User: A leucine in one of the target's short helices meets side chains from neighboring helices of a 63-residue minibinder. The target is a putative restriction endonuclease domain-containing protein from Bacteroidota.

Target: MSTTVALSEYEIERGKPMPDKNHAFIQENLLFLIKLMYREKYRVLPEVNLDLPVRERIPDLAIYPMMKFVPDENEIRMKQAPLCAIEILSAKQDLSELMTKRAEYFTGGVLSYWLVLPALYTIYVFSSPTEYQIFSGKDKLYDAKLDIELNLEEVFQ

Starting binder: MASERIRELVEKYSDASGFSDAEEMEKVISELLEAYPNTNDKEVRRQINSLIRLWMRLEDKLQ

The two are predicted to dock like this:
Amino acid sequence: MSTTVALSEYEIERGKPMPDKNHAFIQENLLFLIKLMYREKYRVLPEVNLDLPVRERIPDLAIYPMMKFVPDENEIRMKQAPLCAIEILSAKQDLSELMTKRAEYFTGGVLSYWLVLPALYTIYVFSSPTEYQIFSGKDKLYDAKLDIELNLEEVFQ
Amino acid sequence: MASERIRELVEKYSDASGFSDAEEMEKVISELLEAYPNTNDKEVRRQINSLIRLWMRLEDKLQ
């Protein structure tokens, strides 16, 4: 029997593989921690479609200035760029793809981009296309653009 | 030791300069991430991150 998995409609439409279990754990933890500590200042949206200049992208998480739920003002594609886009590397996903997304997000106007590498318990926080800081293991992550602190021990659990 | 082998890879690619080097490094990094998906060895993690940083520098240079 073949163990090769054909791309689902999700993967074809979104241009990324299905999230695996580790990806899901980390995505949930990041959403929870940022919402818990920063909900007065920021709105964290999972899986929103961004209308970037180069192409449409769907980051795992997007951090916006605080916004209220107003169902009459729905957007299928967000016209406003987020302050931060967060991408979590899934099993079988190419690292070069996430580096291409980095450039697209910054061209789109983000202030920062987080590249999360679950296998390494590591987050790269980019403040520009070429400037970044690395946080690993039990480090306290700090994003200077958004003034966000997170304990990585709480993220990678 | 795995960390010594990965350190040798970092040294091998310290002078990397072209598209074929960048492509080779990405494949090596992907293989390492599959081989060490949740390593407890801090030095292995550090060395893989060193290789990733070299690769990112090369990618930025090649733009």

How do they fit together?

Reply: That leucine is L120, and it lies against binder L33, R45 and I48. The binder's third helix also crosses the target's strand residues Y124, F126 and Y132 and brings W55 against L95, S96 and M99. Its second helix offers E26, which hydrogen-bonds to target S96. All structures and changes in binding here are predictions, not measurements.

User: With that design as the baseline, what does I29W do in the binder's second helix?

Reply: It is predicted to weaken binding greatly. I29 only grazes target L95, and with tryptophan no reliable binding mode emerges. The large ring may not fit, but there are no dependable contacts to confirm that.

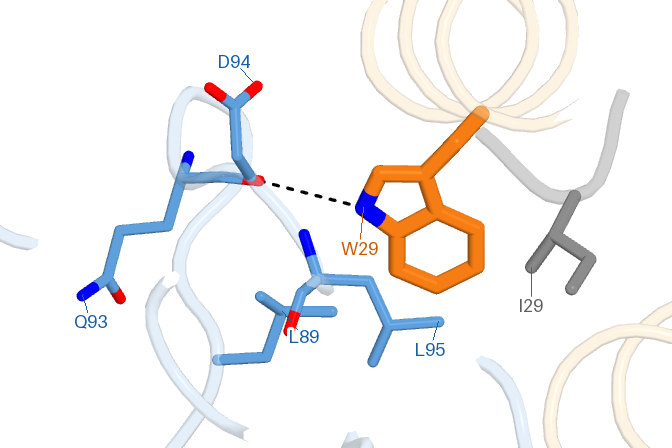
I29W near target L89 and L95, with the old side chain gray, the new one orange and target residues blue. Throughout, dashed lines are the polar contacts of just the one model drawn; the text goes by what most predictions agree on, which may be fewer bonds.

User: And S30M, next door?

Reply: S30M is a predicted gain and becomes the baseline. Serine has no lasting contact with the target, whereas methionine reaches its L89 and L95. A longer, flexible side chain probably fills space that serine leaves open.

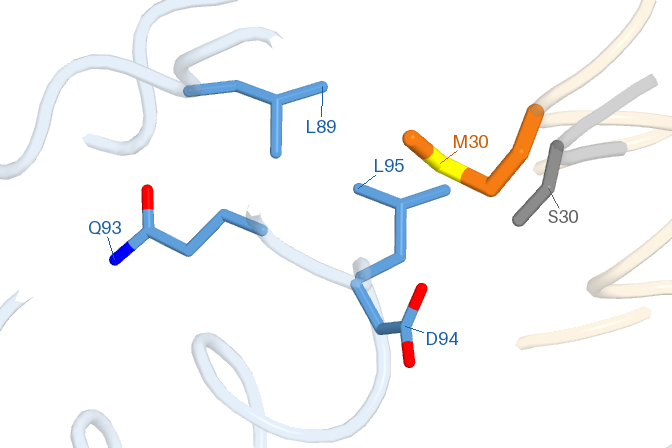
S30M beside target L89, Q93, D94 and L95.

User: What about I52W in the third helix?

Reply: It scores far below the baseline. Isoleucine rests on target Y124, and tryptophan adds L95, L115 and L117. However, binder E26 loses contacts with target S96, and binder T39 loses its hydrogen bond to the target's A119 backbone. The extra bulk may disturb how the binder sits.

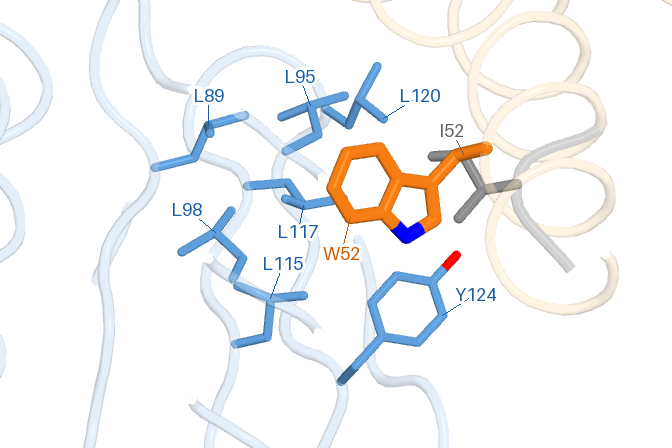
I52W among target L95, L115, L117 and Y124.

User: How does R45L fare, early in that helix?

Reply: The result is a predicted loss. Arginine lies against target L120 and S136, while leucine keeps only L120. In the binder's preceding loop, T39 lets go of target A119 and N40 of Y121, though N38 picks up Y121. Which change matters is unclear.

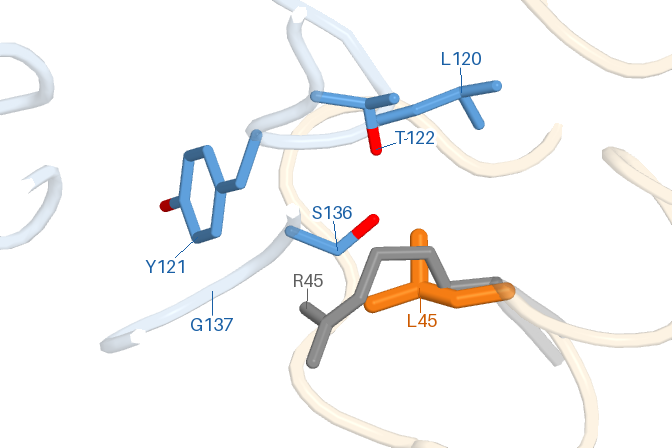
R45L near target L120, Y121 and S136.

User: What if the second helix reverses a charge with E34R?

Reply: That is predicted to strengthen binding, so the baseline is now S30M+E34R. Glutamate merely brushes target A91. Arginine hydrogen-bonds to the target's Q93 backbone and forms a salt bridge with D94. A positive charge plausibly suits this loop better than an acid near another acid.

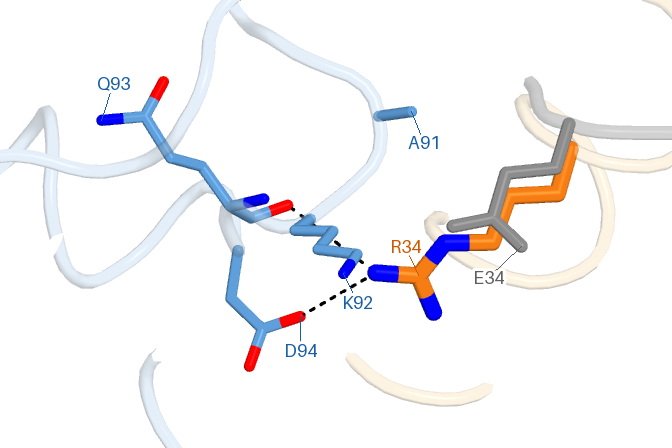
E34R beside target A91, K92, Q93 and D94.

User: And T39I, in the loop between those helices?

Reply: T39I scores below the baseline. The backbone hydrogen bond to target A119 survives, but threonine's contact with L120 goes. A greasier side chain need not fit better, and the small polar one may suit this loop's shape.

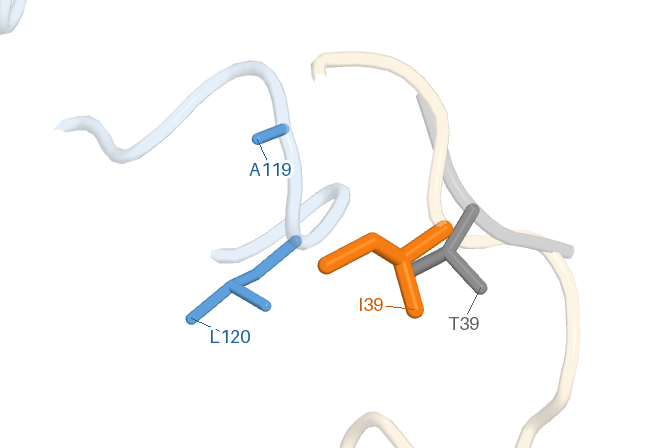
T39I next to target A119 and L120.

User: What happens with N49L in the third helix?

Reply: It brings a large predicted loss. Asparagine hydrogen-bonds to target T122 and Y124, which leucine's side chain cannot do. The binder adopts a different pose, with L49 against target L95. Those bonds may help position this baseline, though the shift makes a local explanation uncertain.

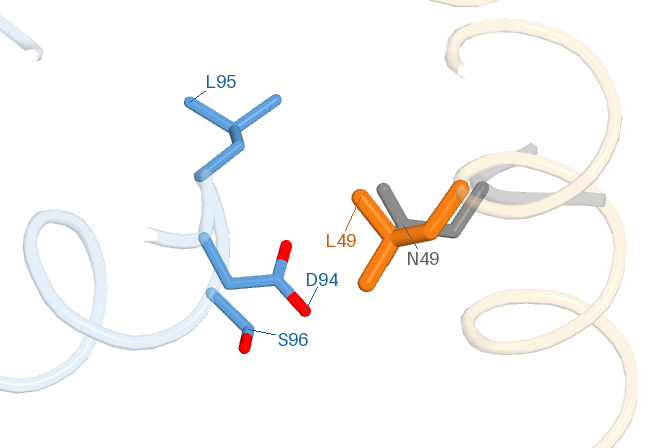
N49L near target D94, L95 and S96, with the old binder laid onto the new pose.

User: What does E59F do, near the end of that helix?

Reply: It scores above the baseline and is carried forward, giving S30M+E34R+E59F. Glutamate makes no consistent contact, while phenylalanine settles against target S96 and M99. The ring probably extends the nonpolar patch around binder W55. The gain comes even though binder N49 loses its bond to target T122.

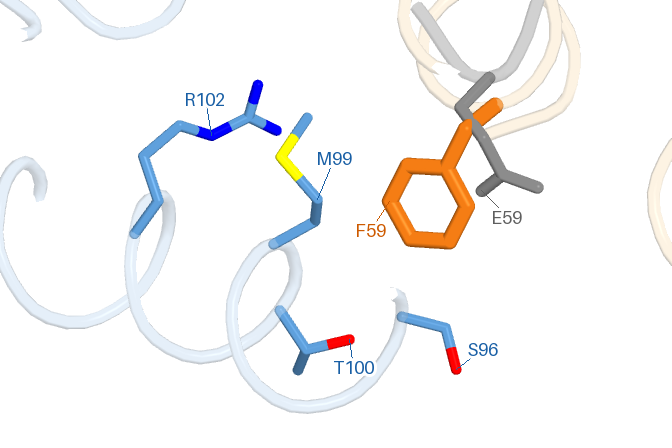
E59F beside target S96, M99, T100 and R102.

User: And W55F, one turn back?

Reply: This substitution is predicted to weaken binding sharply. Tryptophan spans target L95, S96 and M99, but phenylalanine no longer reaches M99. Binder E26 and T39 also lose hydrogen bonds to the target's backbone, and I48 leaves L120. The larger ring seems to steady the wider interface.

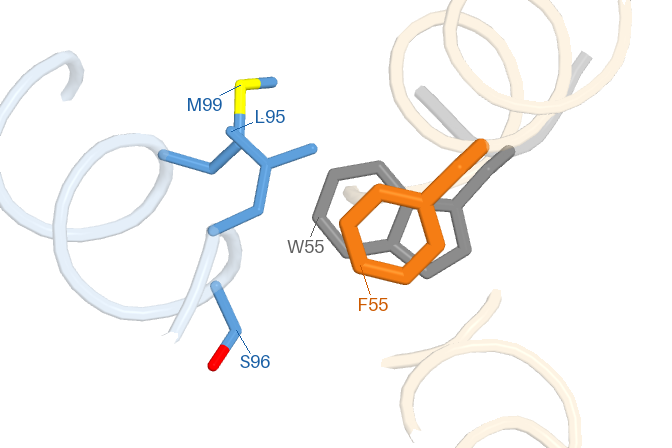
W55F against target L95, S96 and M99.

User: What does F59Y make of an added hydroxyl?

Reply: Predicted binding is essentially unchanged, so F59 stays. Tyrosine keeps the contacts with target S96 and M99 and adds a hydrogen bond to T100. The shared ring probably does the work, as a surface hydrogen bond often just replaces one with water.

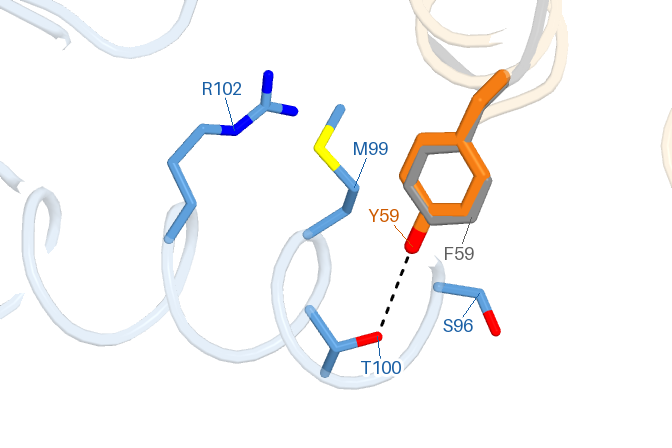
F59Y near target S96, M99 and T100.

User: How about I48V in the third helix?

Reply: It scores level with the baseline, which keeps I48. Both side chains touch target L120, so the carbon that valine lacks appears dispensable.

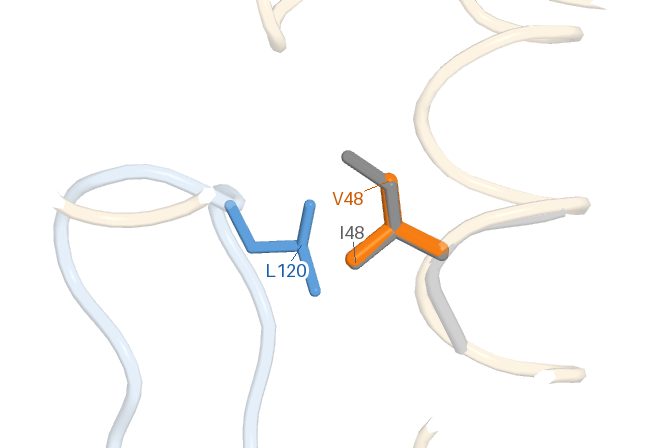
I48V beside target L120, with the old binder laid onto the new pose.

User: What does R45I do?

Reply: There is no clear predicted change, and R45 remains. Arginine's contacts with target L120 and S136 fade to a light touch on those residues and T122. Binder T39 loses its bond to A119, as it does with R45L, so that bond alone cannot explain the earlier loss. The baseline has changed since then, and the contacts leave the difference unexplained.

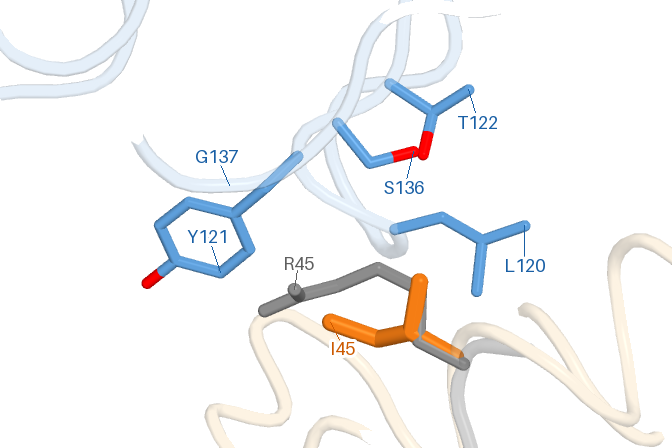
R45I near target L120, T122 and S136.

User: And N38D in the binder's loop?

Reply: Predicted binding holds steady, and the baseline keeps N38. Neither residue stays in contact with the target, so the added charge likely has little to act on.

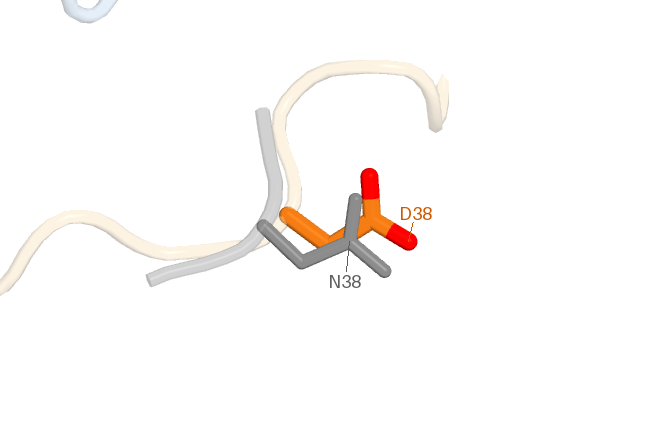
N38D, with no target residue close enough to be drawn.

User: What does N49L do on the present baseline?

Reply: This time it scores about the same, and N49 is retained. Leucine gives up the hydrogen bond to target Y124 but lies against that ring and L120. The baseline differs from the earlier N49L trial only by E59F, and already lacks the bond to T122. Perhaps F59 holds the pose well enough to make asparagine optional.

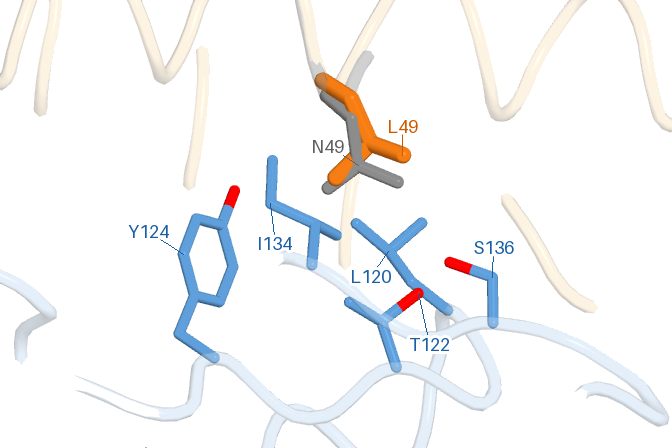
N49L among target L120, T122 and Y124.

User: What about R53Q, a turn further along?

Reply: It is neutral in the prediction and is not adopted. Glutamine preserves arginine's contacts with target Y132 and I134 and adds a hydrogen bond to Y132. Covering this strand surface seems to need no positive charge.

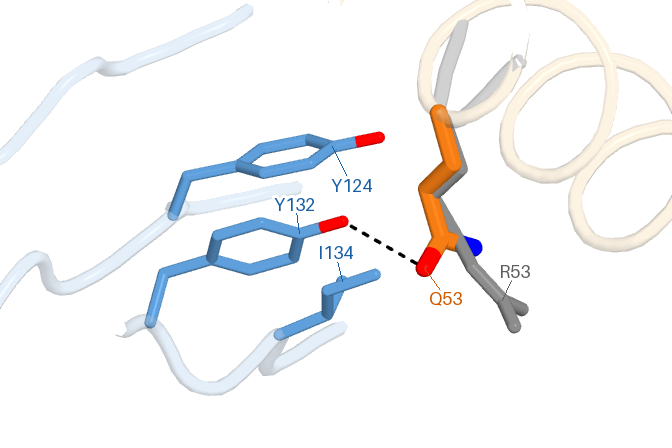
R53Q beside target Y124, Y132 and I134.

User: And R45N?

Reply: It scores on a par with the baseline, so R45 stays. Asparagine gives up target S136 but still touches L120 and hydrogen-bonds to its backbone. Together with R45I, this suggests that the current baseline depends on neither arginine's length nor its charge.

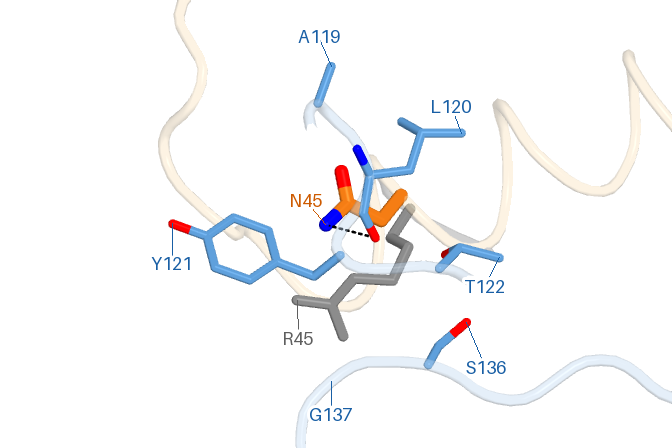
R45N near target A119, L120 and S136.

User: How does M30Q fare in the second helix?

Reply: It yields neither a predicted gain nor a loss, and M30 is kept. Methionine now rests on target D94 and L95, while glutamine hydrogen-bonds to D94 and the L95 backbone. Binder R34 loses its bonds to Q93 and D94, so the new bonds may compensate. Reach, which both have over serine, may count for more than greasiness.

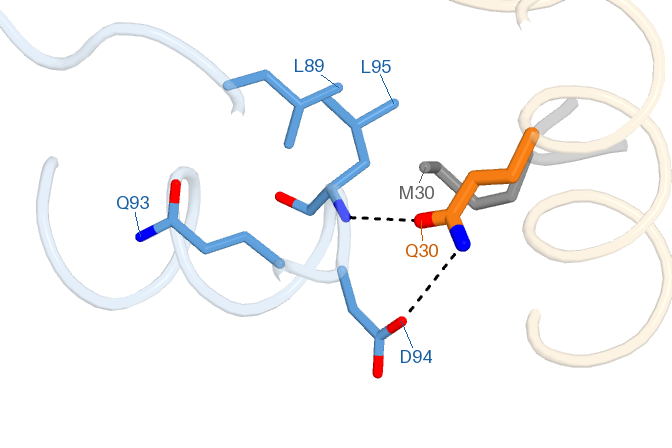
M30Q beside target Q93, D94 and L95.

User: What does D60N do at the end of the third helix?

Reply: Predicted binding hardly moves, leaving D60 in place. The salt bridge to target R102 becomes a hydrogen bond, so a neutral polar partner appears sufficient.

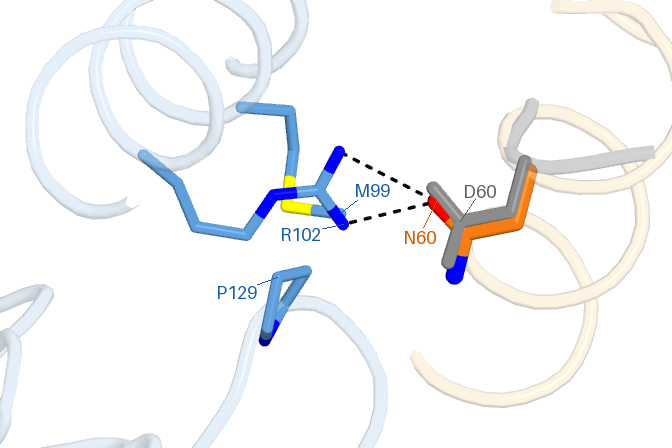
D60N near target M99, R102 and P129.

User: Which design comes out best overall?

Reply: S30M+E34R+E59F, which scores far above the starting binder and has a confidently predicted interface.

Final binder: MASERIRELVEKYSDASGFSDAEEMEKVIMELLRAYPNTNDKEVRRQINSLIRLWMRLFDKLQ

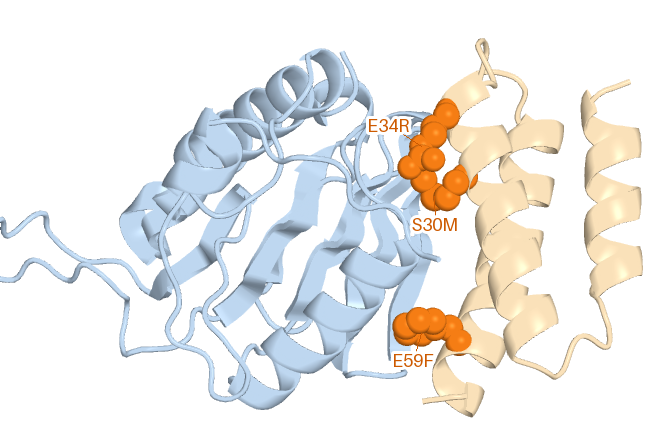
The final complex, with the target pale blue, the binder pale orange and the side chains that differ from the start as orange spheres.

User: So what does this target want from a binder?

Reply: The predictions favor covering the target's L95, S96 and M99 with tryptophan at binder position 55 and an aromatic ring, phenylalanine or tyrosine, at 59. Around target D94 and L95, they favor a long side chain at 30, methionine or glutamine, and arginine over glutamate at 34, with E26 bonding to S96 nearby.

Across the target's strands, binder I52 and M56 supply nonpolar contact with Y124, while L33, T39 and I48 gather around L120. On the final baseline, binder positions 38, 45, 48, 49, 53 and 60 each tolerate the substitutions tried, though leucine at 45 or 49 is a predicted loss on earlier baselines.

The predictions argue against tryptophan at 29 or 52, isoleucine at 39 and shrinking W55 to phenylalanine. They reward reaching uncovered surface at the edges of the site, while an extra hydrogen bond from a side chain already in contact makes little difference.